Q: The target is a DUF448 domain-containing protein from Campylobacterota.

Target sequence: MCVVCRGRFPQRELLRLQCINKELRKWSGSGRSFYLCETCRNSPKLYKILSKICRVERERVKKLLKEIN

Starting minibinder: GPPPEEEEEEEDGMSRREMADIKLAMFKANVEDMVSDKQQYILDAAFEEWKALFYAKARSISSVDALQDETARDLDAGVARVRAKVAAQ

Predicted starting complex, target first:
């Protein structure tokens, strides 16, 4: 389930992420995770939500997201 | 309890209701793969209980940051409880 739109998608279509100590990364296999669908990668709400979950600035979130792929 | 009102001023532009909604979505995402179709009732009960918990705290905690801290711990506890209940099957 995508954390932004709450839609259900095949797992291959979802990016699974985690936030540890103000770092947004791909899920390592343990710890809290959340999912982001392809459509919501362009959502106007995206950076607000990730910034709050990770407790980092929106510009930092943008940089971290570019490094995930 | 009912969702909190959205009139609070936060520097990041996120309301306490939005934070509670995000935590509930995160909770669901962390547990939805733990059960079979026959075990869905375990998740349904947990969703109602943790939804009520997240919204009750959203009504009682005025800071979005403090709400995030407390609901993050509640989320971890909820995930552990669902895992234990499934293991007891």
């Amino acid at each position: 389930m995508c954390v932004v739109c709450r839609g259900r998608f095949p797992q291959r279509e979802l990016l699974r992420l985690q936030c540890i100590n103000k770092e947004l990364r791909k899920w390592s296999g343990s710890g809290r995770s959340f999912y982001l669908c392809e459509t919501c990668r362009n959502s106007p709400k995206l950076y607000k939500i990730l910034s709050k979950i990770c407790r980092v600035e929106r510009e930092r979130v943008k940089k971290l997201l570019k490094e995930i792929n | 309890g009912p969702p909190p009102e959205e009139e609070e001023e936060e520097e990041d532009g996120m309301s306490r209701r939005e934070m509670a909604d995000i935590k509930l979505a995160m909770f669901k995402a962390n547990v939805e793969d733990m059960v079979s179709d026959k075990q869905q009732y375990i998740l349904d009960a947990a969703f109602e209980e943790w939804k009520a918990l997240f919204y009750a705290k959203a009504r009682s905690i005025s800071s979005v940051d403090a709400l995030q801290d407390e609901t993050a711990r509640d989320l971890d506890a909820g995930v552990a409880r669902v895992r234990a209940k499934v293991a007891a099957q």

All structures and outcomes here are computed rather than measured, with each effect judged by comparing predicted interfaces.

Round 1 is M26F/E32Q/D69Y. What do those binder residues touch, and what happens?

A: Met26, in helix 1, rests against the target's Phe34 and Ile53, while Glu32 grazes its Met1. Asp69, in helix 3, forms a salt bridge with target Arg55. The variant is a poorer predicted binder, so the start remains the reference, the best design so far. Its placement is too uncertain to read contacts from. Crowding at 26 or the lost charge at 69 could be responsible.

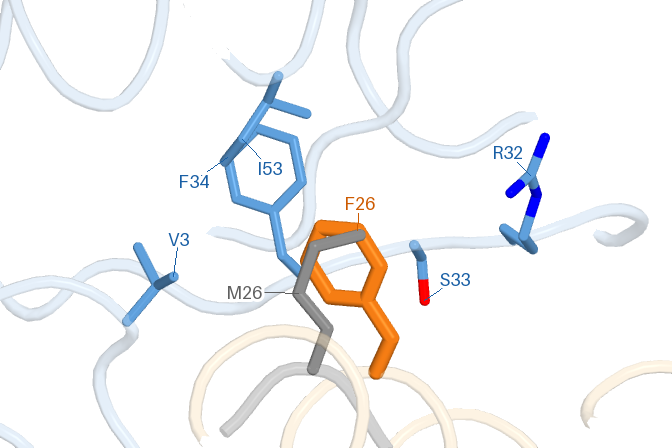
M26F beside target Val3, Arg32, Ser33, Phe34 and Ile53, with the old side chain gray, the new one orange and target residues blue. The close-ups each come from a single predicted structure, whose polar contacts are dashed; the text goes by what most predictions agree on, which may be fewer bonds.

Q: What about M14I in round 2?

A: Met14 sits in a binder loop, against the target's Lys48, Ile49 and Lys52. Predicted binding is essentially unchanged, and the reference stays. The site may tolerate another hydrophobic side chain, though the isoleucine cannot be placed reliably.

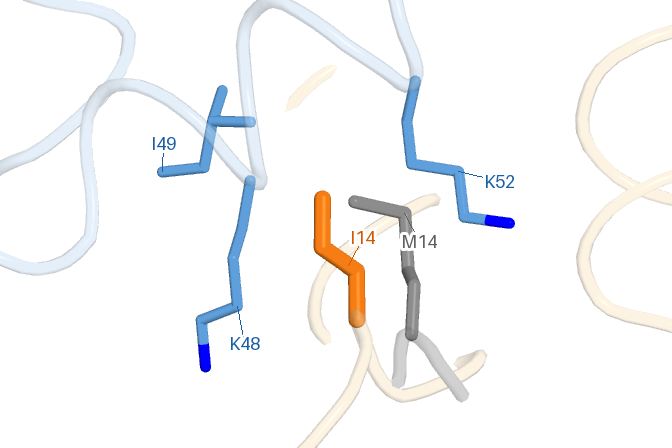
M14I with target Lys48, Ile49 and Lys52.

Q: And D12Q/E32L in round 3?

A: Loop residue Asp12 brushes the target's Lys48 and Arg58, as Glu32 does its Met1. The pair makes a poorer predicted binder and is dropped. No dependable pose emerges, but removing acids may weaken attraction to this lysine- and arginine-rich surface.

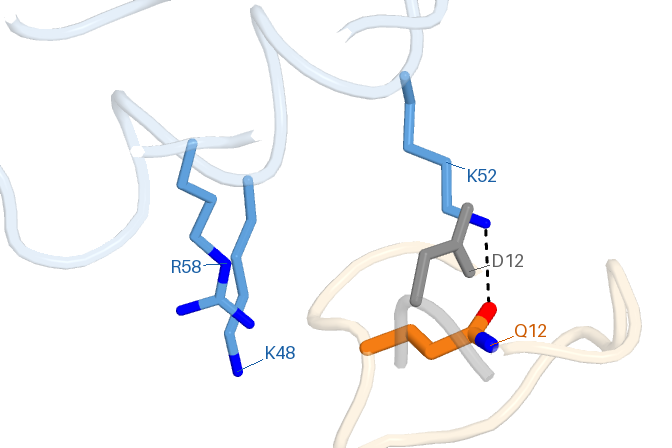
D12Q with target Lys48, Lys52 and Arg58.

Q: Round 4 is N30H. What does the asparagine do?

A: From helix 1, Asn30 hydrogen-bonds to target Ser33, including its backbone. With histidine, the design is a poorer predicted binder. Its contacts are uncertain, but the ring may fit badly where a compact polar group approaches the target's main chain.

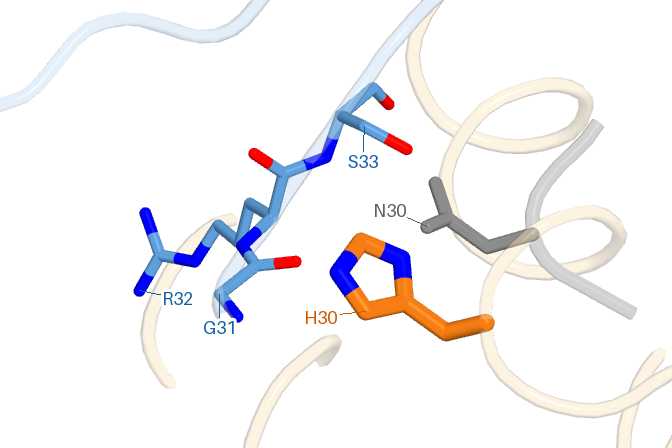
N30H with target Gly31, Arg32 and Ser33.

Q: How does I22Y/D76Y fare in round 5?

A: Ile22 in helix 1 nestles among the target's Val3, Ile49 and Ile53, and Asp76 in helix 3 pairs with its Arg32. This is a poorer predicted binder, with no trustworthy pose. Tyrosine could overfill the hydrophobic patch at 22 and cannot supply the charge at 76, so either substitution may hurt.

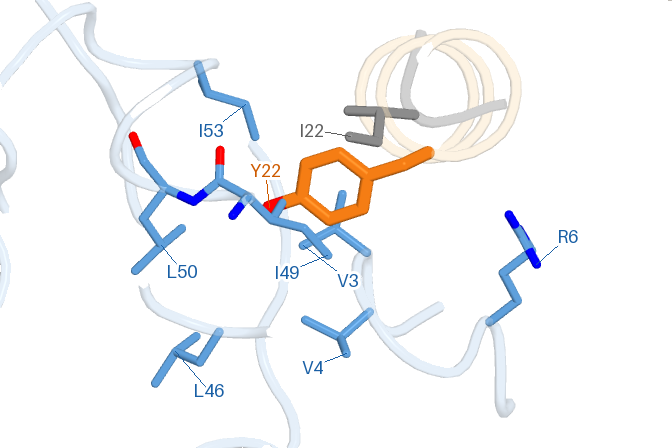
I22Y overlaid on the earlier design's pose, with target Val3, Val4, Arg6, Leu46, Ile49, Leu50 and Ile53.

Q: Round 6 brings D12G/L53K. What follows?

A: Asp12 only skims the target's Lys48 and Arg58, and the binder's Leu53, in helix 2, makes no lasting contact. The result is a comparable predicted binder, and neither substitution is kept. Both positions seem peripheral, although the variant's placement is unclear.

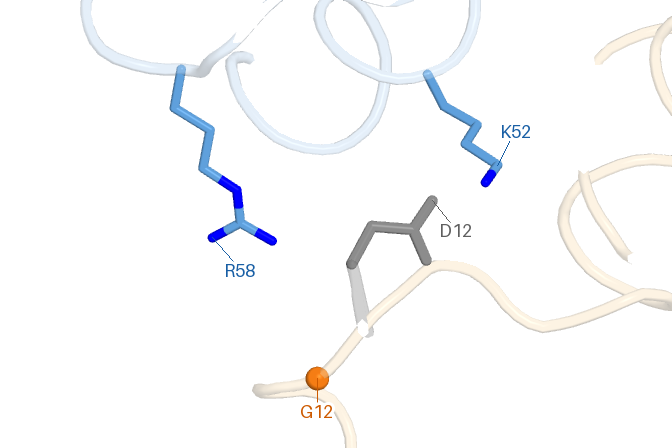
D12G overlaid on the earlier design's pose, with target Lys52 and Arg58.

Q: What of E32G/D65N in round 7?

A: Glu32 lightly touches target Met1. Asp65, in helix 3, makes a salt bridge to the target's Lys52 and a backbone hydrogen bond to its Arg55. Predicted binding holds about level, so the start is still the reference. Asn65 keeps the backbone bond without the bridge, Gly32 has no stable contact, and binder Leu75 slips off target Arg32. Those lost contacts appear dispensable in this setting.

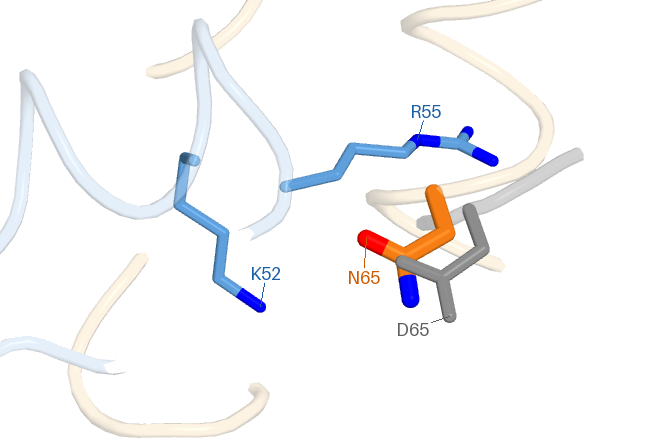
D65N with target Lys52 and Arg55.

Q: Round 8 combines M14V/A72D. How does it compare?

A: Met14 lies against the target's Lys48, Ile49 and Lys52, while Ala72 in helix 3 just reaches its Arg32. This is a far better predicted binder and becomes the reference. Val14 keeps the lysines but loses Ile49. Asp72 presses against Arg32 and forms salt bridges with it and target Arg55. Binder Met26 also gains contact with Arg32, and binder Asp33 hydrogen-bonds to target Gln11. An acid between arginines is a plausible explanation, though neither substitution is tested alone.

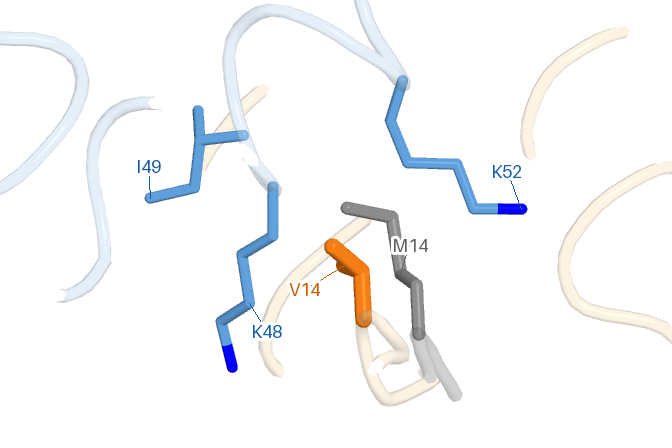
M14V with target Lys48, Ile49 and Lys52.

Q: What does V14M/K28P/A45R do in round 9?

A: Val14 touches the target's Lys48 and Lys52. Lys28, in helix 1, leans on target Met1 but sits near the like charge of target Arg8. Ala45, in helix 2, has no steady partner. Together the substitutions give a better predicted binder, and all carry forward. Met14 regains target Ile49, Pro28 keeps Met1, and Arg45 stays unengaged. The binder's Asp12 now pairs with target Lys52, its Ala29 meets target Phe34, and its Glu32 hydrogen-bonds to target Tyr35. Relieved repulsion and restored packing may both contribute.

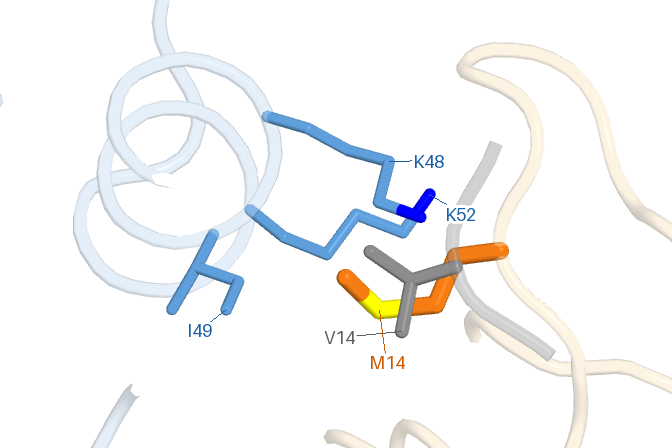
V14M with target Lys48, Ile49 and Lys52.

Q: And N30D/L75M in round 10?

A: Asn30 and helix 3's Leu75 both lie against target Arg32, and Asn30 also bonds to the backbone of target Ser33. A far poorer predicted binder results, and the reference stands. Asp30 keeps those contacts and adds a salt bridge to Arg32, which Met75 still touches. However, the binder's Ala29, Glu32 and Asp33 lose contacts with the target's Phe34, Tyr35 and Gln11, respectively. That stretch of helix 1 may shift, through either substitution or their combination.

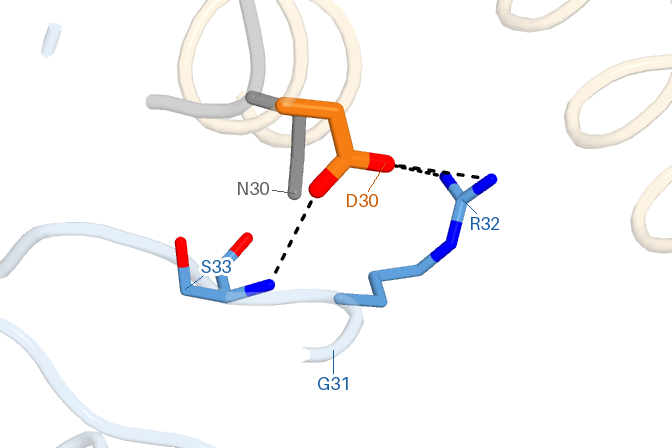
N30D with target Gly31, Arg32 and Ser33.

Q: Round 11 is A25T/N30L. What happens there?

A: Ala25, in helix 1, fits against the target's Met1 and Val3, and Asn30 meets its Arg32 and Ser33 backbone. The design is a much poorer predicted binder and is set aside. Its pose is unresolved, but branched threonine may crowd a snug site, and leucine's side chain cannot hydrogen-bond.

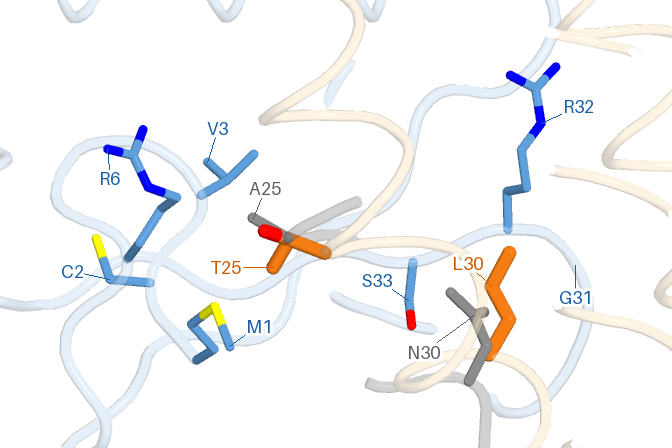
A25T/N30L with target Met1, Cys2, Val3, Arg6, Gly31, Arg32 and Ser33.

Q: What about K85L in round 12?

A: Lys85, in helix 3, has no consistent contact with the target. Leucine makes a better predicted binder, which becomes the reference. It has no steady partner either, and binder Leu75 loosens from target Arg32. The contacts do not explain this gain.

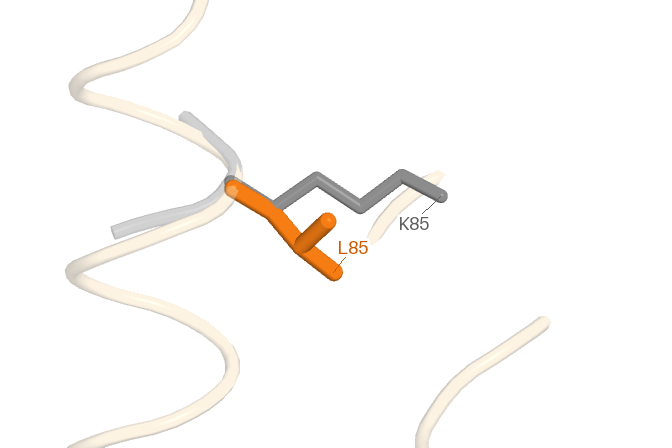
K85L, with no target residue near enough to draw.

Q: How does I22L compare in round 13?

A: Ile22 now sits against the target's Ile49 and Ile53. The leucine version is a poorer predicted binder, so isoleucine stays. Leu22 keeps both partners and adds target Val3, while binder Leu75 returns to target Arg32. But the binder's Asp65 loses its bridge to target Lys52, and its Asp72 loses a backbone hydrogen bond to Arg32. Side-chain shape at 22 may influence how helix 3 is seated.

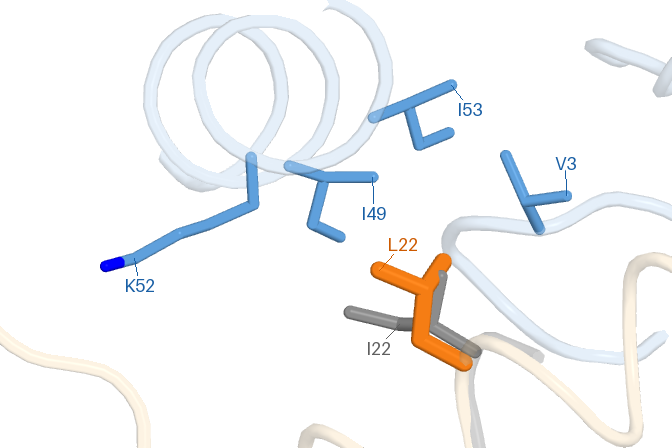
I22L with target Val3, Ile49, Lys52 and Ile53.

Q: Round 14 pairs K23R/L75M. With what result?

A: Lys23, in helix 1, grazes target Ile53, and Leu75 grazes target Arg32. The pair yields a far poorer predicted binder and is discarded. Arg23 lies near the target's positive Arg32 and Arg55, Met75 settles onto Arg32, and binder Asp33 loses its bond to target Gln11. Charge repulsion could be part of the cost.

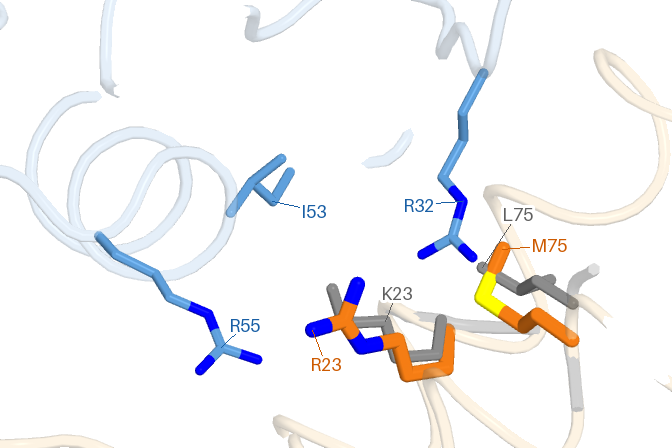
K23R/L75M with target Arg32, Ile53 and Arg55.

Q: And L75M alone, in round 15?

A: Again, Leu75 begins only just touching target Arg32. Methionine gives a poorer predicted binder and is not kept. It packs against Arg32, but binder Met26 loses that contact, and binder Asp33 loses target Gln11. The longer side chain may disturb helix 1's fit. Since round 14 falls further from the same reference, K23R probably adds its own penalty there.

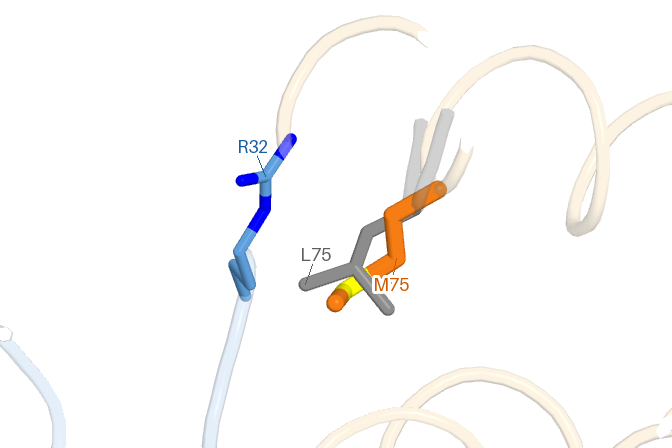
L75M with target Arg32.

Q: Round 16 is N30D/A56S. How does it go?

A: Asn30 touches the target's Arg32 and bonds to its Ser33 backbone, while Ala56 in helix 2 has no regular partner. This is a better predicted binder and the new reference. Asp30 trades those contacts for a salt bridge to Arg32, and Ser56 remains unengaged. Binder Leu75 regains Arg32, although the binder's Ala29 loses target Phe34 and its Asp33 loses target Gln11 and Arg16. The new charge pair may outweigh those losses, but Ser56 could contribute too. This suggests round 10's drop involves Met75 or the different background, rather than aspartate as such.

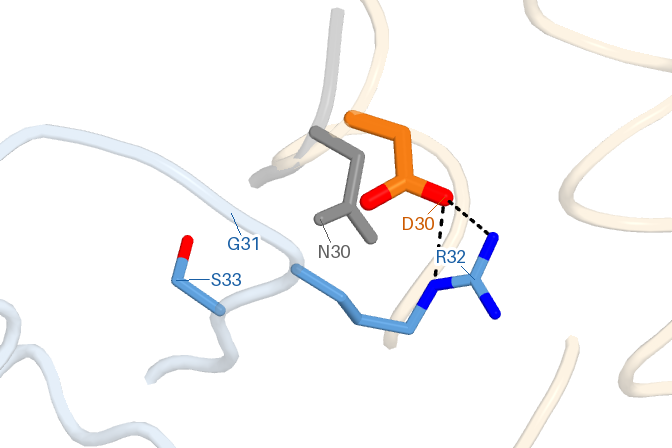
N30D with target Gly31, Arg32 and Ser33.

Q: What does F47L/Q68Y do in round 17?

A: Phe47, in helix 2, rests on target Met1. Gln68, in helix 3, hydrogen-bonds to the backbone of the target's Lys52 and lies along its Arg55. The variant is a far poorer predicted binder, leaving the reference in place. Leu47 merely brushes target Arg8. Tyr68 bonds to the backbone of target Ile53 instead, and packs against Ile53 and Arg55. Binder Asp65 gains a backbone bond to Arg55, while binder Asp72 switches its bridge from Arg55 to target Arg32. Lost aromatic packing on Met1, a rearranged charge network, or both may be the cause.

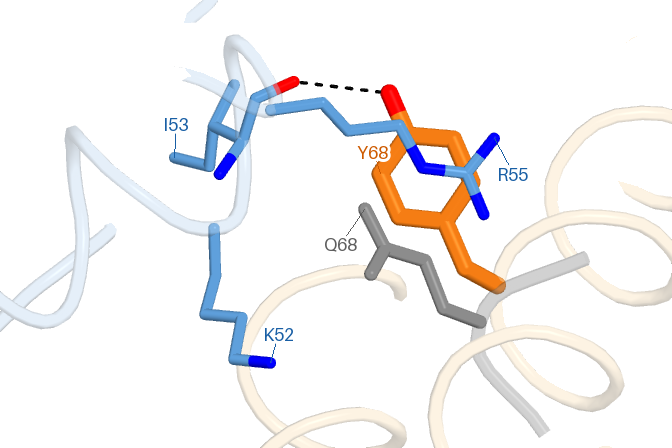
Q68Y with target Lys52, Ile53 and Arg55.

Q: Which design is best overall?

A: The round 16 design, a far better predicted binder than the start, with a confidently modelled interface. It carries K28P/N30D/A45R/A56S/A72D/K85L.

Final sequence: GPPPEEEEEEEDGMSRREMADIKLAMFPADVEDMVSDKQQYILDRAFEEWKALFYSKARSISSVDALQDETDRDLDAGVARVRALVAAQ

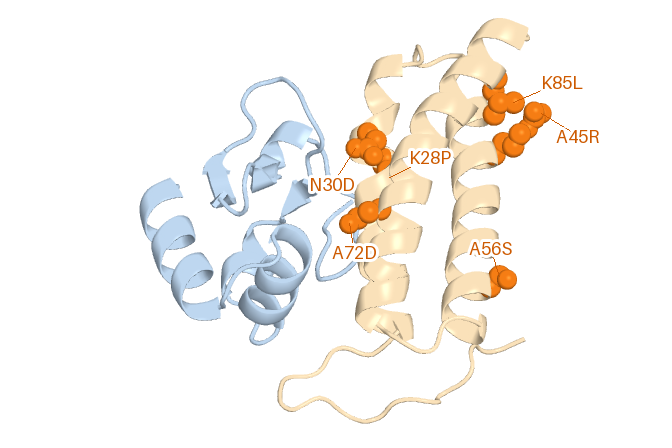
The whole final complex, with the target pale blue, the binder pale orange and side chains that differ from the start as orange spheres.

Q: So what does this target want from a binder?

A: The predictions favor a hydrophobic center bordered by acids. The binder's Met14, Ile22 and Met26 cover the patch formed by the target's Phe34, Ile49 and Ile53. Small Ala25 and aromatic Phe47 meet target Met1, and Ala29 meets target Tyr35.

Around that center, the binder's Asp30 and Asp76 pair with target Arg32, and its Asp69 and Asp72 with target Arg55. Its Glu18, Asp21, Glu32 and Asp65 pair with the target's Lys48, Arg6, Arg16 and Lys52, respectively, and polar Gln68 bonds to that last lysine's backbone.

The predictions disfavor leucine at binder position 22, histidine at 30 and methionine at 75. Less certainly, because the evidence comes from combined substitutions, they disfavor aromatic rings at 22, 26 and 68, loss of the acids at 69 and 76, and positive charges near the target's arginines. They favor keeping helices 1 and 3 seated together over adding a local contact at the expense of others.